Researcher: The target is a bacterial LysR substrate-binding domain-containing protein, or one domain of it: MDFRTYRELALTAEPGWGIAFLKQHKYEIYHQTLYWLMDTGLHISKDELYVEQLAGCDIIFCRLHPFRLESFLRSQDIPLYKSDSESRWVLPQPILPYHYRRWRASLIMTSRIQIISAPLMVKR

Our starting binder is a nanobody, numbered sequentially rather than by an antibody scheme: QVQLQQSGGGLVQAGGSLRLSCAASGRGFSGRDTGWFRQAPGKEREFVGGINRLLDTITYADSVRGRFTISRDDAKATVYLQMNSLKPEDTAVYYCATGVGGVPVDDERDMRIWGQGTQVTVSS

Co-folded model of the target and the binder:
Amino acid sequence: MDFRTYRELALTAEPGWGIAFLKQHKYEIYHQTLYWLMDTGLHISKDELYVEQLAGCDIIFCRLHPFRLESFLRSQDIPLYKSDSESRWVLPQPILPYHYRRWRASLIMTSRIQIISAPLMVKR
Amino acid sequence: QVQLQQSGGGLVQAGGSLRLSCAASGRGFSGRDTGWFRQAPGKEREFVGGINRLLDTITYADSVRGRFTISRDDAKATVYLQMNSLKPEDTAVYYCATGVGGVPVDDERDMRIWGQGTQVTVSS
Repeated sequence: MDFRTYRELALTAEPGWGIAFLKQHKYEIYHQTLYWLMDTGLHISKDELYVEQLAGCDIIFCRLHPFRLESFLRSQDIPLYKSDSESRWVLPQPILPYHYRRWRASLIMTSRIQIISAPLMVKR
Repeated sequence: QVQLQQSGGGLVQAGGSLRLSCAASGRGFSGRDTGWFRQAPGKEREFVGGINRLLDTITYADSVRGRFTISRDDAKATVYLQMNSLKPEDTAVYYCATGVGGVPVDDERDMRIWGQGTQVTVSS
């Protein structure tokens, strides 16, 4: 199995679902779910966005206070299903793979141009 | 769910000025990139200028640099294109479009939502 494919799949929800992982009182939101939030118009600042390279795989995620995600989903009339370690919701429309891949490539390129050094948990 | 409504076009003498508006309705505008494009009769659509919301940068095509200015009003969910020192060559239908924050503003393939277009005619 390709390590890059495994890592990307393991950090995303099933098709048709968004997922946010609860870690240290914040949500971490990865890849396709993050793309959907940004495509739907949630503003993610550079300080909340992370691109880390792990074992040859680029990992894109954000860290958000739970209120930000919950308030945004409420504004979209989307129910959130919470658990101890994660929260999930049904996406109103499928994520478009073509546009996701273009967005992913753009963010990776942007991170390489702007990163002076890439500390493990960079907060900007 | 975001929809873009354009206004502000019309007929103007060479050397004159116009301001185009691109107003968003619906939620989720604040995190999106915005690009302005134009299409003259018989020509391909071309990039005019745009705002990258992730980087907070504004980019202009060379043909309009120094004459056109882009600004944004988040409270009104509106992006403006101020066009000064207009030339007959600026005659075109102008379109605004939005994409996910961080995508290249000059590539229409990354634009997901388009305004209806507004005619600008510059007489000699």

Where does it sit?

Modeller: Against target helices carrying Asp39, Arg102 and Trp103, and a loop around His43. All structures and binding effects here are computed, not measured, and may be mistaken. Each candidate is compared with the reference, the best design so far.

Researcher: How does Arg112→Gly in CDR3 change affinity?

Modeller: Probably very little, so the reference stays. Arginine forms a salt bridge with target Asp39 and rests against His99, while glycine makes no lasting contact. Binder Arg53 gains a backbone hydrogen bond to target His43, which may compensate.

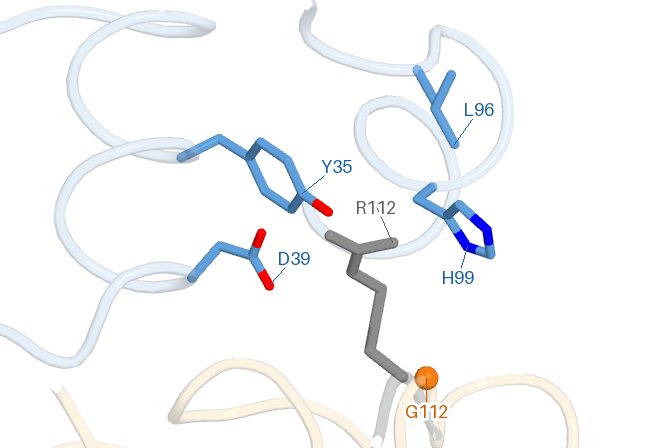
Arg112→Gly with target Asp39 and His99, the old side chain gray, the new orange and target residues blue. Dashes in these pictures mark polar contacts in a single prediction; the discussion ignores those that don't recur across predictions.

Researcher: What does Val100→Leu in CDR3 do to binding?

Modeller: It sharply weakens predicted binding. Valine nestles among target Tyr35, Met38, Asp39 and Trp103; with leucine, the nanobody cannot be placed reliably. The longer side chain may overfill that hollow.

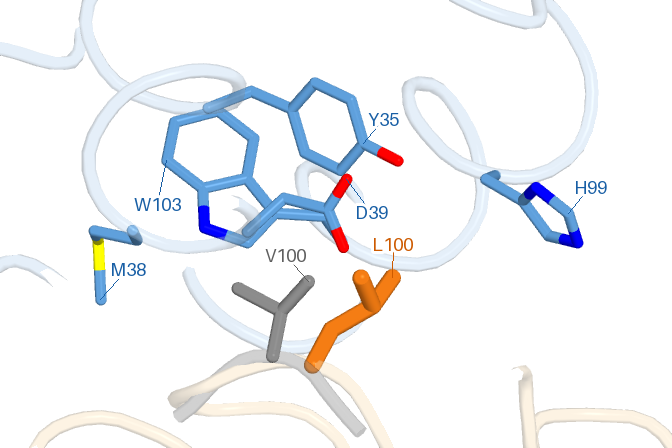
Val100→Leu with target Tyr35, Met38, Asp39 and Trp103.

Researcher: Is Leu54→Gly + Asp107→His favourable?

Modeller: No, it is predicted to be strongly unfavourable, and the docking becomes uncertain. Leu54 in CDR2 lies against target Lys46 and Leu49, while Asp107 in CDR3 pairs with target Arg102. Losing either the hydrophobic packing or the negative charge could be responsible.

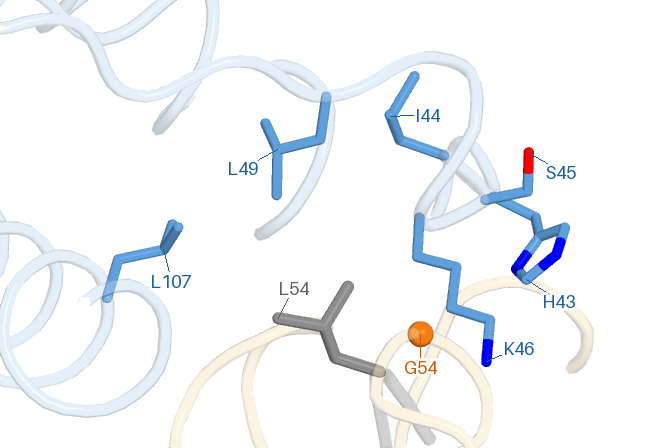
Leu54→Gly with target Lys46, Leu49 and Leu107.

Researcher: How does Arg32→Tyr in CDR1 affect affinity?

Modeller: It probably lowers it greatly. Arginine grips target Asp39 through a salt bridge and a hydrogen bond to its backbone. Tyrosine cannot supply that charge, which may be why no dependable binding arrangement emerges.

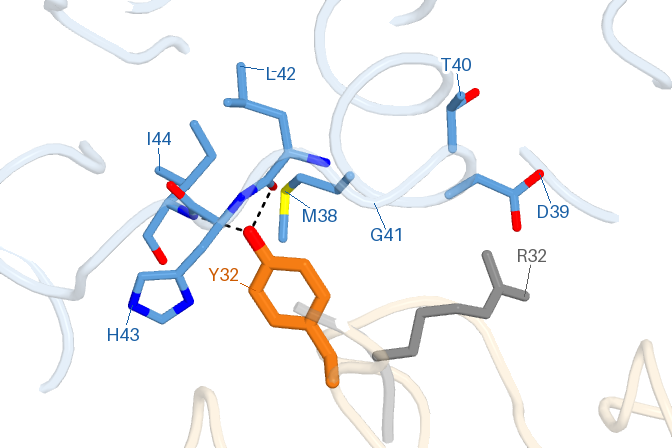
Arg32→Tyr with target Asp39, Thr40 and Gly41.

Researcher: What does Leu54→Ile do?

Modeller: It weakens binding in the model. Leucine packs against target Lys46 and Leu49, whereas isoleucine only grazes them and their neighbours. Both are hydrophobic, so branching nearer the backbone seems to spoil the fit.

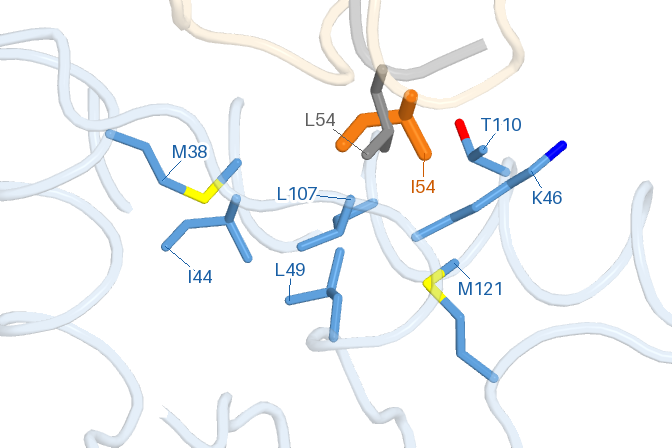
Leu54→Ile with target Ile44, Lys46, Leu49 and Leu107.

Researcher: Would Val100→Tyr + Asp110→Trp, both in CDR3, help?

Modeller: No, predicted binding is far worse, with no trustworthy placement. Large rings replace both the snug valine and an aspartate that forms a salt bridge with target Arg102. Crowding is plausible, but neither substitution can be singled out.

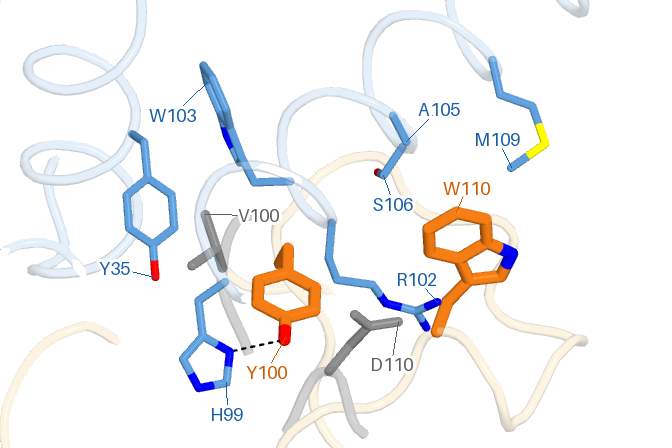
Val100→Tyr + Asp110→Trp with target Tyr35, Arg102 and Trp103.

Researcher: Where does Ser30→Ala + Arg112→Val take affinity?

Modeller: Probably far down, and the complex is no longer modelled convincingly. Ser30 in CDR1 only brushes target Gly41 and His43, and glycine already replaced Arg112 at little cost, so the old contacts don't explain this.

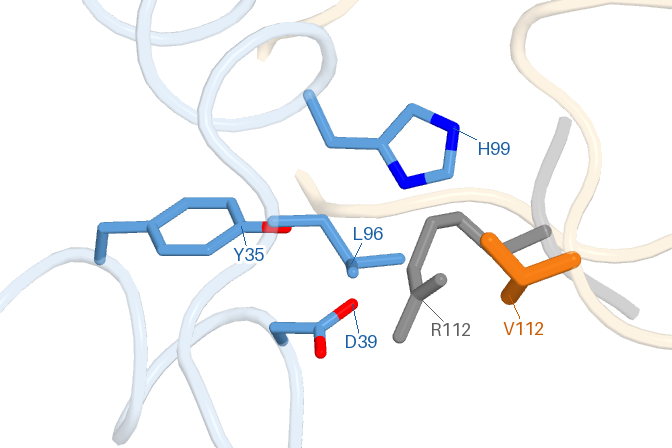
Arg112→Val with target Tyr35, Asp39, Leu96 and His99.

Researcher: What does Gly102→Val in CDR3 do to binding?

Modeller: Nothing notable; predicted binding holds steady and the reference stays. Glycine skims target Ser106 and Thr110, and valine skims only Ser106. Binder Val100 and Val103 lose their packing against target Trp103, perhaps offset by new CDR2 contacts with target His43 and Lys46.

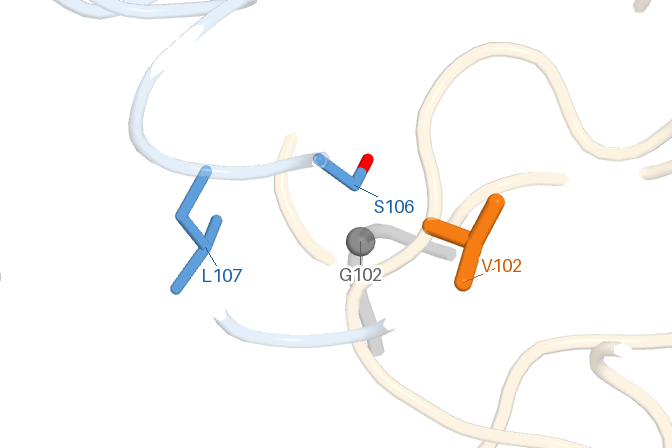
Gly102→Val with target Ser106 and Leu107.

Researcher: Is Arg32→Lys a favourable change?

Modeller: No, the prediction is unfavourable. Lysine keeps the hydrogen bond to target Asp39's backbone and leans on Thr40 and Gly41, but the salt bridge disappears. Positive charge alone seems insufficient; arginine's broad tip can engage backbone and carboxylate together.

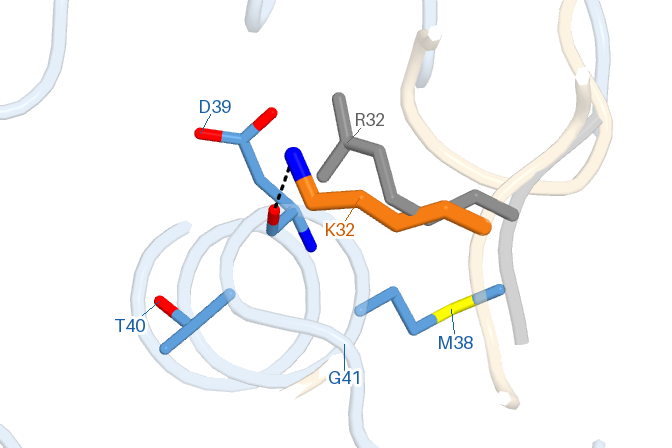
Arg32→Lys with target Asp39, Thr40 and Gly41.

Researcher: How does Val103→Thr in CDR3 change affinity?

Modeller: It probably raises it, and this candidate becomes the reference. Threonine, shaped like valine, still rests on target Trp103, and its hydroxyl may suit a partly exposed spot. The benefit could also be indirect: binder Arg53 gains a backbone hydrogen bond to target His43, and binder Leu54 reaches target Leu107.

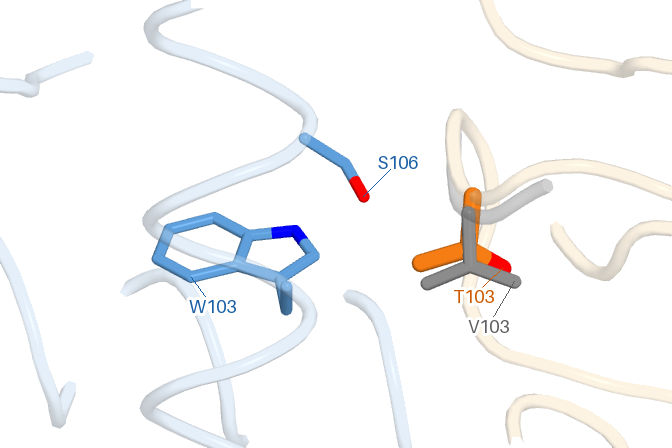
Val103→Thr with target Trp103 and Ser106.

Researcher: What does Val100→Ile do on that background?

Modeller: It weakens computed binding. Isoleucine touches the same target residues as valine, but binder Leu54 loses target Leu107. As with leucine, one extra carbon appears too much, here perhaps nudging the nanobody out of position.

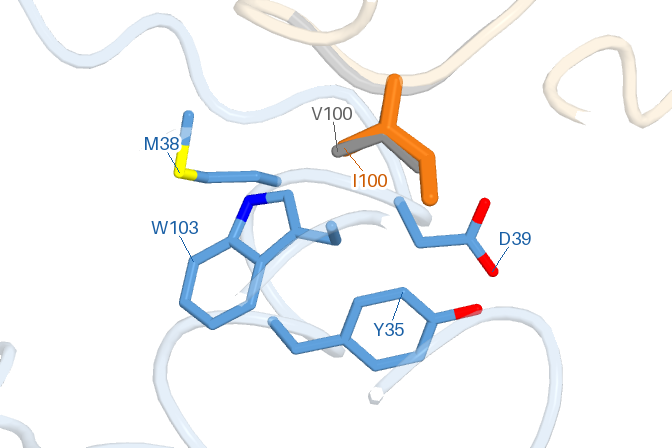
Val100→Ile with target Tyr35, Met38, Asp39 and Trp103.

Researcher: Is Arg53→Lys + Asp110→Tyr beneficial?

Modeller: No, it is expected to be very harmful. In CDR2, lysine still lies against target His43 but lacks the backbone hydrogen bond. Tyrosine trades aspartate's salt bridge for packing on target Arg102 and Ser106, and binder Asp107 also loses its bridge to Arg102. These polar losses may explain the drop, though either substitution could drive it.

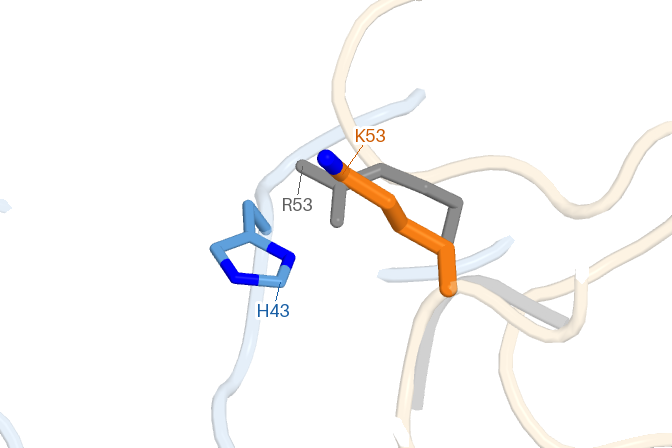
Arg53→Lys with target His43.

Researcher: How does Asp110→Asn alter affinity?

Modeller: It probably increases it, so the new reference carries Asn110 alongside Thr103. The salt bridge with target Arg102 becomes a hydrogen bond, and binder Thr103 now also meets target Ser106. With binder Asp107 already pairing with that arginine, a neutral amide may serve while being cheaper to strip of water.

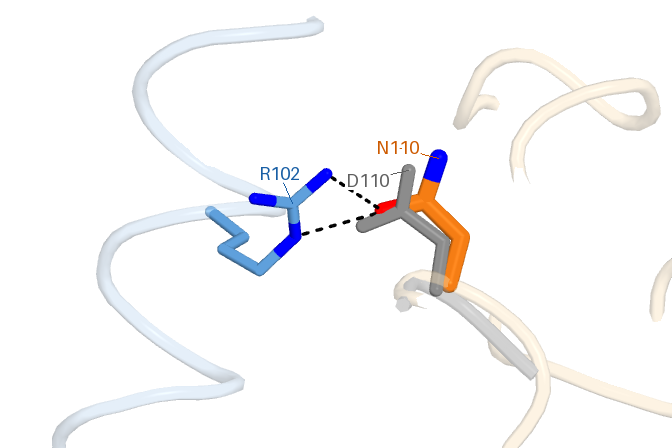
Asp110→Asn with target Arg102.

Researcher: What does Arg27→Gln + Gly101→His do to binding?

Modeller: It weakens it greatly in the prediction. In CDR1, arginine packs against target Gln76, which glutamine scarcely reaches. In CDR3, glycine lightly touches target Met38 and Trp103, whereas histidine presses on Met38, His43 and Ile44 and hydrogen bonds to Ile44's backbone. Yet binder Leu54 and Leu55 lose contacts around target Lys46. Histidine may wedge CDR2 away, although its effect is not isolated.

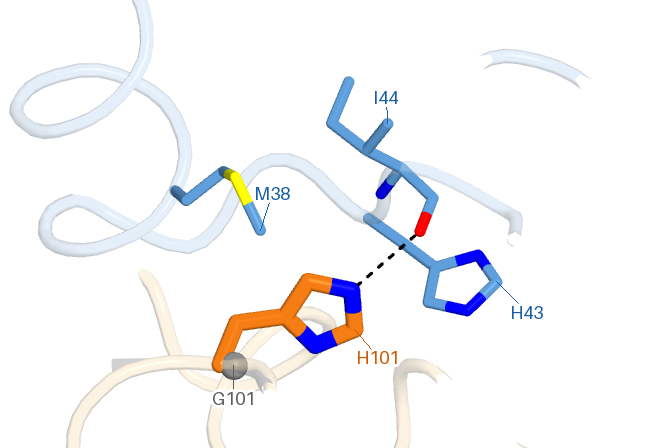
Gly101→His with target Met38, His43 and Ile44.

Researcher: Is Gly101→Ala + Met111→Tyr, both in CDR3, favourable?

Modeller: Yes, it is predicted to be, and both substitutions join the reference. Alanine keeps glycine's light contacts and adds a faint one with target Leu107, while binder Arg32 settles against target Gly41. Neither methionine nor tyrosine at 111 touches the target consistently. Either substitution might steady the loop, but the contacts don't settle which matters.

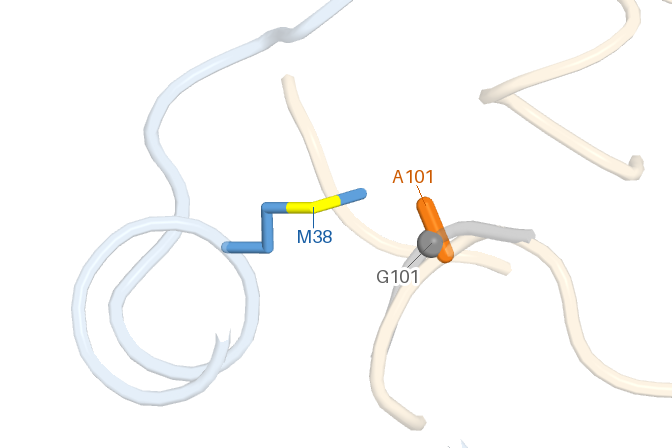
Gly101→Ala with target Met38.

Researcher: Which design is best overall?

Modeller: The one with Gly101→Ala + Val103→Thr + Asp110→Asn + Met111→Tyr. It has a confidently modelled interface and is predicted to bind far better than the start: QVQLQQSGGGLVQAGGSLRLSCAASGRGFSGRDTGWFRQAPGKEREFVGGINRLLDTITYADSVRGRFTISRDDAKATVYLQMNSLKPEDTAVYYCATGVAGTPVDDERNYRIWGQGTQVTVSS

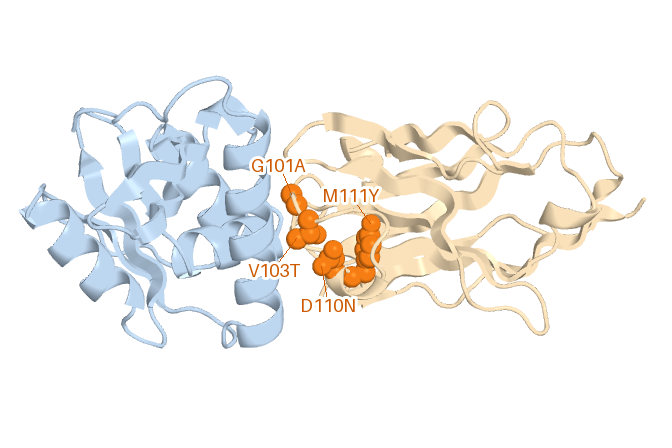
The final complex, target pale blue and binder pale orange, with side chains that differ from the start as orange spheres.

Researcher: So what does this target want from a binder?

Modeller: The predictions favour arginine at binder position 32 to hold target Asp39, valine at 100 for the hollow by target Tyr35, Met38 and Trp103, and leucine at 54 against target Lys46. They prefer threonine at binder 103 beside target Trp103, and asparagine at 110 facing target Arg102. The best design also keeps Asp107 paired with target Arg102, Arg53 on target His43 and Arg27 near target Gln76 and Asp77, and has Ala101 with Tyr111, though none of these is tested alone.

They argue against enlarging binder Val100 or replacing Arg32 or Leu54, even with close relatives. Rings at binder 101 or 110 also look risky, although that evidence comes only from paired substitutions.